# Side-chain swaps in a minibinder modelled against Methanothrix FecC

The starting design was an 82-residue helical minibinder that laid its first two helices against the target, the iron(III) dicitrate transport system permease protein FecC from Methanothrix. All structures and outcomes were computed, and none was confirmed by experiment.

Target sequence: MVQIDPDVILQSEPSTKNYTEDELAQLRDEIMSRPELQSAKAVEDGRVFVMSGKITSGIRAIVGELYLAKWLHPQRFEDVDPDVVHRELIDKFYGLELEGAYAFPSSSFLDMEIE

Starting binder: MSLNELLKEAAEAFGNQVSEVFEAYASGKISDEQLIEILSASIDIAEMIPDALARDDEDLDEEAVEEFEELLDEAIEKMRNL

This is the structural model for those sequences.
Amino acid sequence: MVQIDPDVILQSEPSTKNYTEDELAQLRDEIMSRPELQSAKAVEDGRVFVMSGKITSGIRAIVGELYLAKWLHPQRFEDVDPDVVHRELIDKFYGLELEGAYAFPSSSFLDMEIE
Amino acid sequence: MSLNELLKEAAEAFGNQVSEVFEAYASGKISDEQLIEILSASIDIAEMIPDALARDDEDLDEEAVEEFEELLDEAIEKMRNL
Repeated sequence: MVQIDPDVILQSEPSTKNYTEDELAQLRDEIMSRPELQSAKAVEDGRVFVMSGKITSGIRAIVGELYLAKWLHPQRFEDVDPDVVHRELIDKFYGLELEGAYAFPSSSFLDMEIE
Repeated sequence: MSLNELLKEAAEAFGNQVSEVFEAYASGKISDEQLIEILSASIDIAEMIPDALARDDEDLDEEAVEEFEELLDEAIEKMRNL
């Protein structure tokens, strides 16, 4: 578990495991429900994020930074969709369609909540 | 996390990513064409961060912005010289 500052919790998952969006959402929900964290400002404000180790380091590390930047400053990144950026990167590198989930909240989840 | 902390973390991540791409190339894991495509995509993604963070922000550390922009310029120059 990685905490960036007292107002933000970032949970990094092992880079060797593939995840579904539901699995990442459940991990975030577990953190949000921990009794010892209920008074934490990050939990009160909903600034709890989950990210796969596959994008926190290595040749995809900048994707992880893009997610973090959008999560913390969404108004500055309104025209940027990190899910789309990640998919395009994998297509370019490997000629493959991106499978699995790498960060939660996802871009589509955030778009639905804004509306 | 402050905008300046984000910018510095992103700059470090970008620098490390570029180094890892060239390591993969040097070890034969990626082709000449893949090197160019990966670098170009990495630069395009990385540019989004300082561009968005510098928008309307009076408190952003100019030195941190310049350091990130220097890393971007270096990567572009390396790609141009391939």

Binder helix 1 ran from target His73 and Arg76, past Glu65, to the target loop at Gly58 and Ile59. Helix 2 covered a hydrophobic target surface that included Ile62, Leu66, Phe77, Val85 and Leu89. Each candidate was built from and compared with the best design so far, called the template.

## 1. p.Gln17Ser

Binder Gln17, in helix 1, hydrogen-bonded to the backbone of target Ile59, Ala61 and Ile62 and rested against both isoleucines. The p.Gln17Ser swap was predicted to favor binding, and this candidate became the template. Ser17 kept those hydrogen bonds and added one to the backbone of target Gly58, while binder Ala13 gained contact with target Ala61. The shorter polar side chain probably let the helix settle closer to the loop.

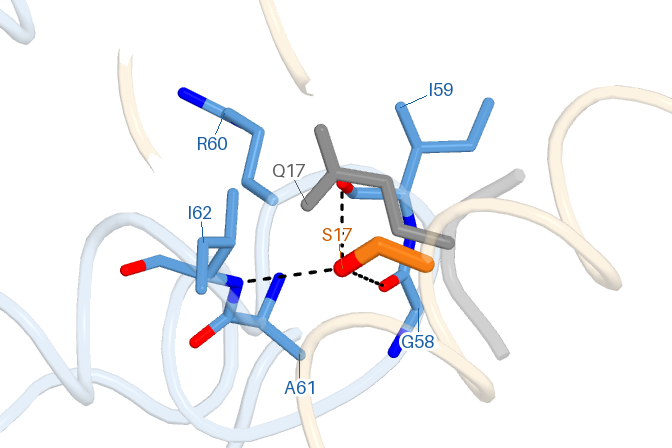
The p.Gln17Ser swap, with the old side chain gray, the new one orange and target Gly58 through Ile62 blue. Throughout, dashed lines are the polar contacts of just the one model drawn; the text follows the consensus of the predictions, so the two can differ.

## 2. p.Ala24Met, p.Ile49Asn and p.Leu53Phe

Binder Ala24 grazed target Ile59. In helix 2, Ile49 lay against target Glu65 and Leu66, while Leu53 touched target Phe77 and hydrogen-bonded through its backbone to Arg76. The combination was modelled as strongly affinity-reducing and was dropped. No reliable complex emerged. Placing polar asparagine against a leucine may have been costly, but the swaps were not separated.

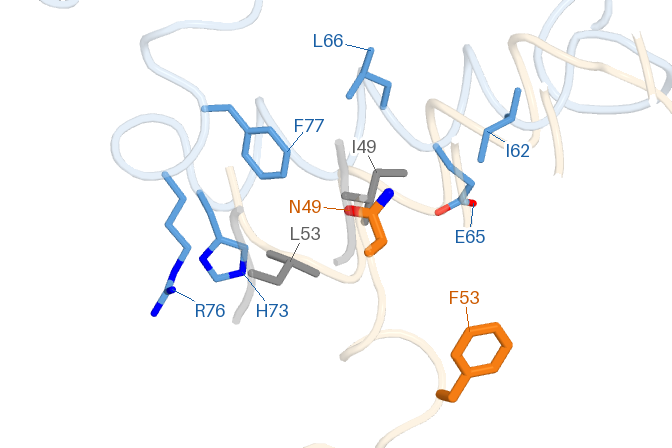
The p.Leu53Phe and p.Ile49Asn swaps laid onto the template's pose, near target Glu65, Leu66, Arg76 and Phe77.

## 3. p.Leu3Phe, p.Glu37Asp and p.Leu53Met

Binder Leu3, early in helix 1, contacted target His73 and Arg76. Binder Glu37 brushed target Lys92, and binder Leu53 sat against target Phe77. The predicted effect of the three swaps was much weaker binding, so the template stood. The binder could not be placed with confidence. Replacing both leucines may have spoiled the fit around target Arg76, even though their replacements were hydrophobic.

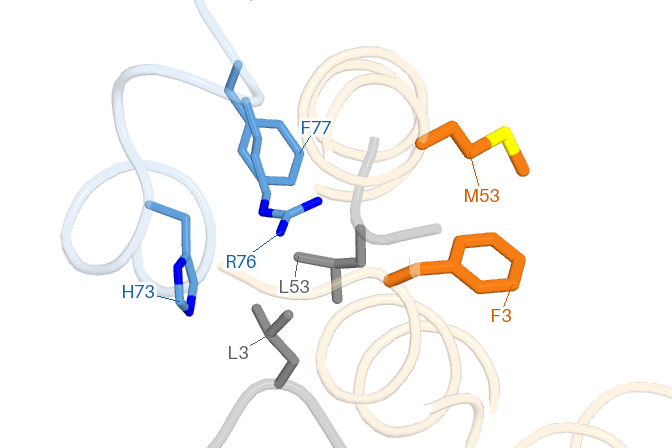
The p.Leu53Met and p.Leu3Phe swaps overlaid on the template's pose, with target His73, Arg76 and Phe77.

## 4. p.Ala10Phe and p.Leu53Trp

Aromatic rings replaced binder Ala10, which lightly touched target Ile62 and Glu65, and binder Leu53, beside target Arg76 and Phe77. Predicted binding moved sharply downward, and neither swap was kept. No dependable pose was found, possibly because the rings lacked room. Every replacement of Leu53 had accompanied a large loss, though always alongside other swaps.

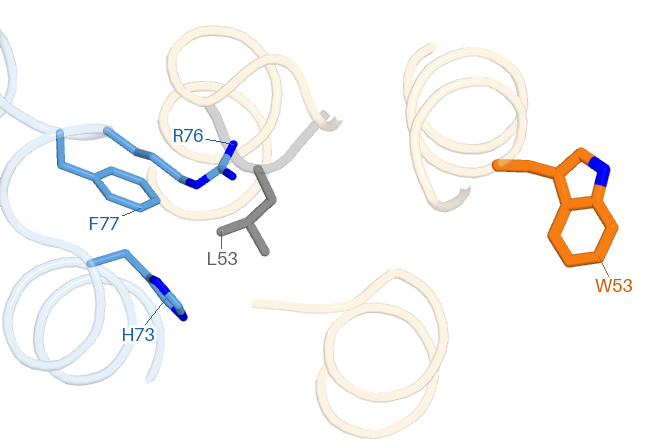
The p.Leu53Trp swap laid onto the template's pose, beside target His73, Arg76 and Phe77.

## 5. p.Ser17Tyr and p.Ala52Tyr

Binder Ser17 hydrogen-bonded to the target backbone around Ile59, and binder Ala52, late in helix 2, nestled against target Arg76 and Phe77. With both tyrosines in place, the binder was expected to bind far more loosely, and the template was retained. The modelled placement was uncertain. Either ring could have crowded a site suited to a small residue.

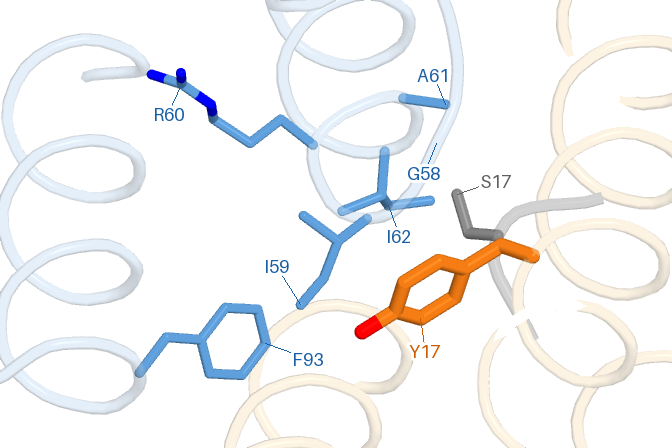
The p.Ser17Tyr swap with target Gly58 through Ile62 and Phe93.

## 6. p.Phe14Met and p.Asp57Ile

Binder Phe14, in helix 1, made marginal contact with target Ile62, and Asp57, in a binder loop, formed a salt bridge with target Arg76. Together the swaps were predicted to disfavor binding heavily and were discarded. There was no trustworthy pose to inspect. Isoleucine could not have preserved the salt bridge, and losing the aromatic ring may also have disturbed the binder's own packing.

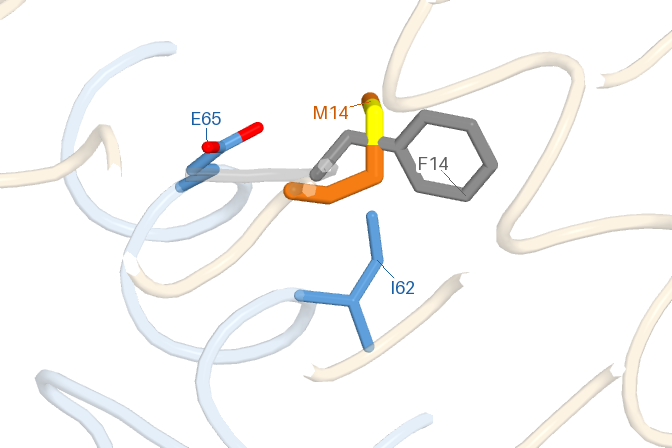
The p.Phe14Met swap beside target Ile62 and Glu65.

## 7. p.Ser17His and p.Ser42Met

Binder Ser17 held the target backbone around Ile59, while Ser42, in helix 2, only skimmed target Ile62. This pair was computed to be a strongly affinity-reducing change and was not carried forward. The complex had no well-defined arrangement. As with tyrosine, a ring at position 17 may not have fitted where serine did, although methionine could have contributed.

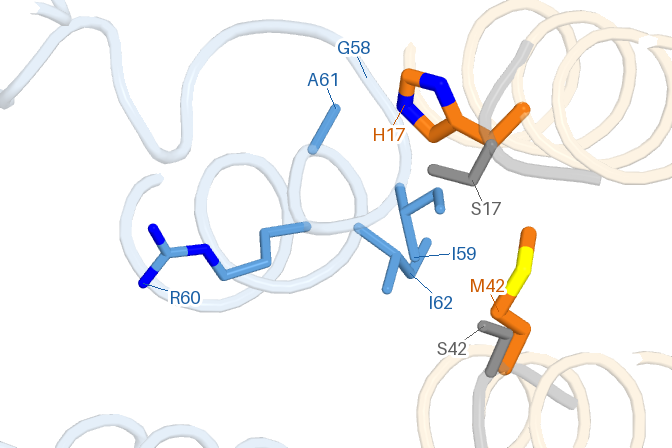
The p.Ser17His and p.Ser42Met swaps with target Gly58 through Ile62.

## 8. p.Glu9Ser and p.Glu20Ser

In binder helix 1, Glu9 sat near the like charge of target Glu65, and Glu20 leaned on target Gly58 and Ile59. The expected effect of the two serines was stronger binding, and this candidate became the template.

Ser9 hydrogen-bonded to target Glu65, as did the backbone of binder Ala10. Ser20 kept the loop contacts, and binder Asn16 met target Ala61, though Ser17 lost its bond to target Gly58. Trading repulsion for a hydrogen bond was a plausible cause, but neither swap was tested alone.

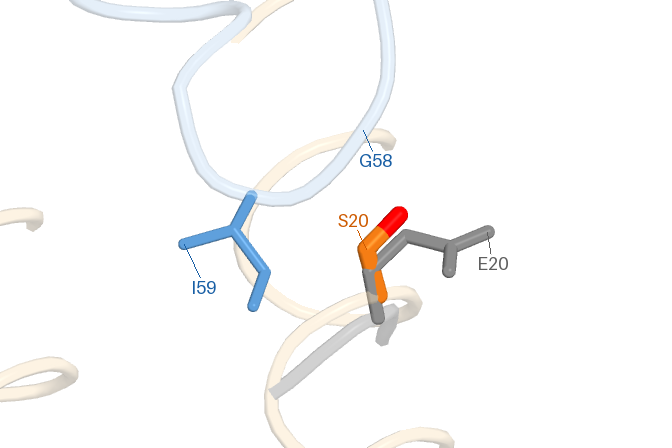
The p.Glu20Ser swap beside target Gly58 and Ile59.

## 9. p.Ala13Gly, p.Val21Met and p.Ala41Ile

In binder helix 1, Ala13 contacted target Ala61 and Glu65, and Val21 touched target Ile59. In helix 2, Ala41 met target Phe93. Predicted binding moved upward, and all three swaps entered the template.

Gly13 made only faint contact, Met21 stayed on target Ile59, and Ile41 lay against target Leu89 and Lys92. Binder Phe14 settled onto target Ile62, and Ser17 regained its bond to target Gly58. Removing a methyl group may have eased the approach of helix 1 while the larger side chains filled space, but the individual contributions were unresolved.

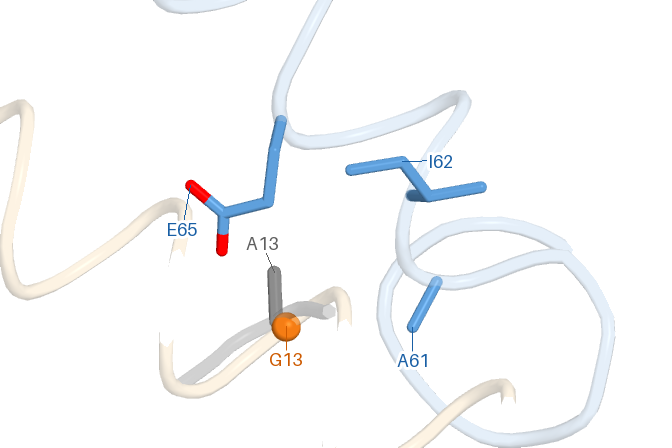
The p.Ala13Gly swap with target Ala61, Ile62 and Glu65.

## 10. p.Asn16Glu and p.Ala52Leu

Binder Asn16, in helix 1, rested on target Ala61, and binder Ala52 on target Arg76 and Phe77. Once both were swapped, the binder was predicted to bind much more loosely, and the template stood. The binder took a different pose, with Glu16 scarcely reaching target Gly58 and Leu52 making no consistent contact. Leucine may have been too bulky for the original arrangement.

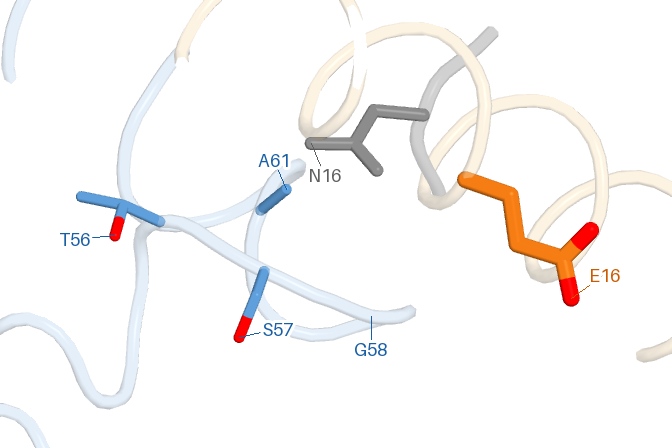
The p.Asn16Glu swap with target Thr56, Ser57, Gly58 and Ala61.

## 11. p.Asn16Glu, p.Met48Arg and p.Arg55Lys

Binder Asn16 touched target Ala61. In helix 2, Met48 lay among target Leu66, Val80 and Val85, and Arg55 hydrogen-bonded to the backbone of target Arg76. These swaps disfavored modelled binding and were set aside.

Glu16 contacted target Ser57, Gly58 and Ala61 and bonded to the Gly58 backbone. However, Arg48 gave up the hydrophobic packing and Lys55 lost the hydrogen bond. Those losses probably outweighed any gain, since a charged side chain is poorly suited to a nonpolar patch.

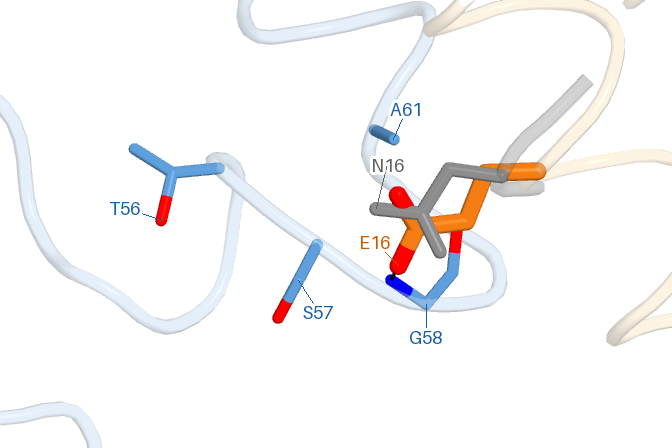
The p.Asn16Glu swap in this candidate, near target Thr56, Ser57, Gly58 and Ala61.

## 12. p.Leu3Lys, p.Ile45Thr and p.Asp56Gly

Binder Leu3 contacted target His73 and Arg76, and Ile45, in helix 2, sat on target Ile62, Leu66 and Val85. Binder loop residue Asp56 had no lasting target contact. The candidate was affinity-neutral in the prediction and was not adopted. Thr45 kept the same partners, perhaps because it branches like isoleucine. Lys3 still touched target His73 but brought positive charge near Arg76, a cost that new contacts with target Lys92 and Phe93 may have offset.

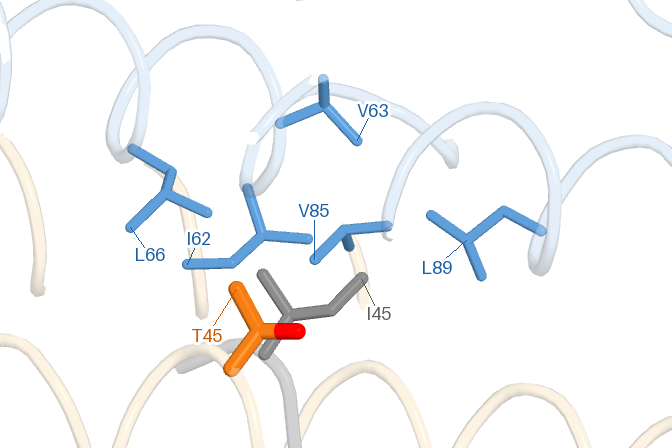
The p.Ile45Thr swap among target Ile62, Val63, Leu66, Val85 and Leu89.

## 13. p.Ala52Ser

Binder Ala52, against target Arg76 and Phe77, was changed alone. Binding was expected to be neither appreciably stronger nor weaker, and the template kept alanine. Ser52 retained contact with target Phe77 but not Arg76. Set beside the leucine and tyrosine candidates, this suggested that small size mattered more here than polarity.

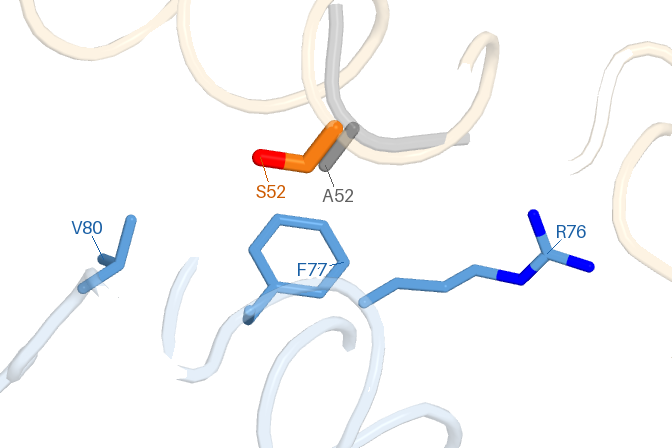
The p.Ala52Ser swap with target Arg76, Phe77 and Val80.

## 14. p.Ile38Met and p.Ile45Thr

In binder helix 2, Ile38 touched target Leu89 and Phe93, and Ile45 touched target Ile62, Leu66 and Val85. Predicted binding showed no clear movement in either direction, leaving the template unchanged. Met38 additionally reached target Ile59 and Lys92, and Thr45 preserved its neighbors. Binder Ile41 lost contact with target Lys92, so packing may simply have been redistributed.

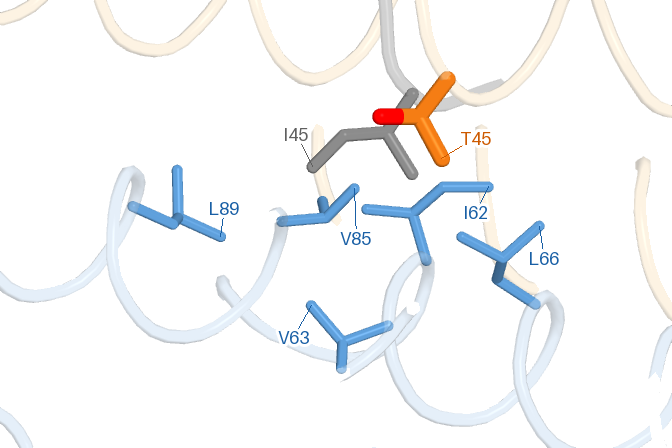
The p.Ile45Thr swap facing target Ile62, Leu66, Val85 and Leu89.

## 15. p.Ile38Met, p.Ile45Thr and p.Met79Arg

The same swaps on the hydrophobic face of helix 2 were joined by one at binder Met79, in helix 3, which had no stable target contact. With all three in place, the binder was predicted to bind about as before, and the template stayed. Met38 and Thr45 repeated their contacts from the preceding candidate. Arg79 did not engage the target, which probably explained its lack of effect.

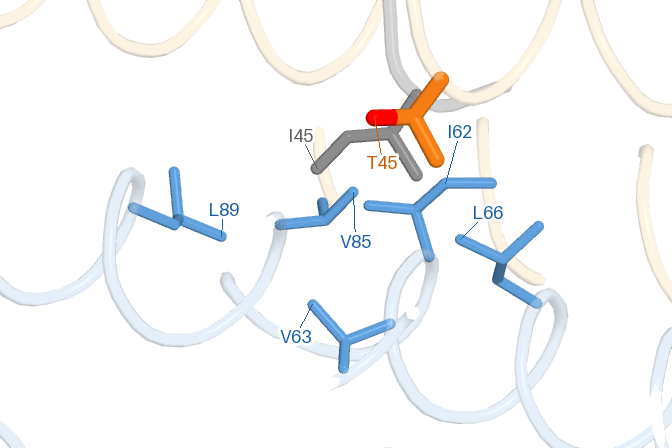
The p.Ile45Thr swap in this candidate, with target Ile62, Leu66, Val85 and Leu89.

## 16. p.Ala52Leu and p.Val65Ala

Binder Ala52 abutted target Arg76 and Phe77, whereas Val65, in binder helix 3, had no regular partner on the target. The pair strongly disfavored predicted binding and was rejected. No reliable pose resulted. A second large loss with Leu52 pointed to crowding, although p.Val65Ala might also have weakened the binder's fold.

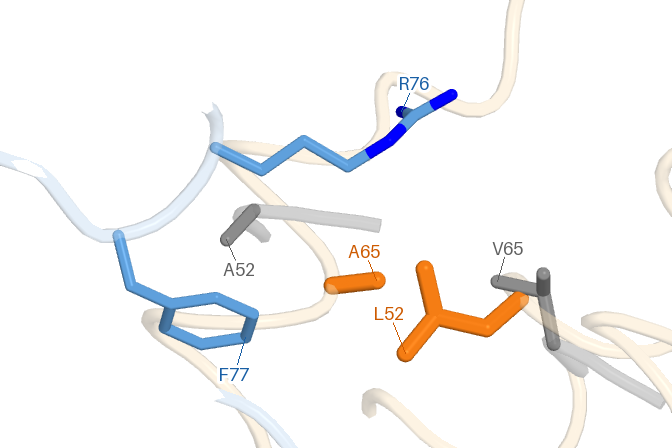
The p.Ala52Leu and p.Val65Ala swaps laid onto the template's pose, with target Arg76 and Phe77.

## The resulting design

Candidate 9 was the best overall, carrying p.Glu9Ser, p.Ala13Gly, p.Gln17Ser, p.Glu20Ser, p.Val21Met and p.Ala41Ile. Its predicted binding was far better than that of the starting design, and its interface was modelled with confidence.

Final binder: MSLNELLKSAAEGFGNSVSSMFEAYASGKISDEQLIEILSISIDIAEMIPDALARDDEDLDEEAVEEFEELLDEAIEKMRNL

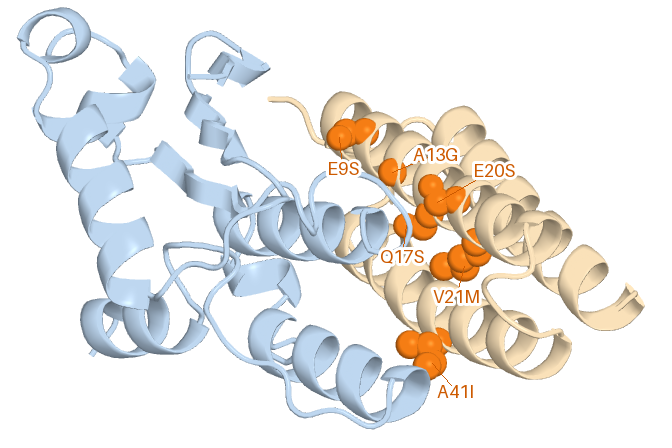
The whole final complex, with the target pale blue, the binder pale orange and side chains that differ from the start as orange spheres.

## What the predictions favored

Along binder helix 1, the predictions favored small side chains. The clearest case was Ser17, bonded to the backbone of target Gly58, Ile59, Ala61 and Ile62. Ser9, a neutral hydrogen-bonding partner for target Glu65, was favored within a combination, as were Gly13, Ser20 and the larger hydrophobic Met21 and Ile41.

On helix 2, binder Ile38, Ile41, Ile45, Met48, Ile49 and Leu53 carried the nonpolar packing, with methionine tolerated at 38 and threonine at 45. Binder position 52, facing target Arg76 and Phe77, suited alanine or serine.

The predictions argued against rings at binder positions 10 and 17, bulk at 52, negative charge near target Glu65, arginine at binder position 48, asparagine at 49, and replacement of binder Phe14, Leu53 or Asp57. Each of these cautions was inferred from swaps made together with others.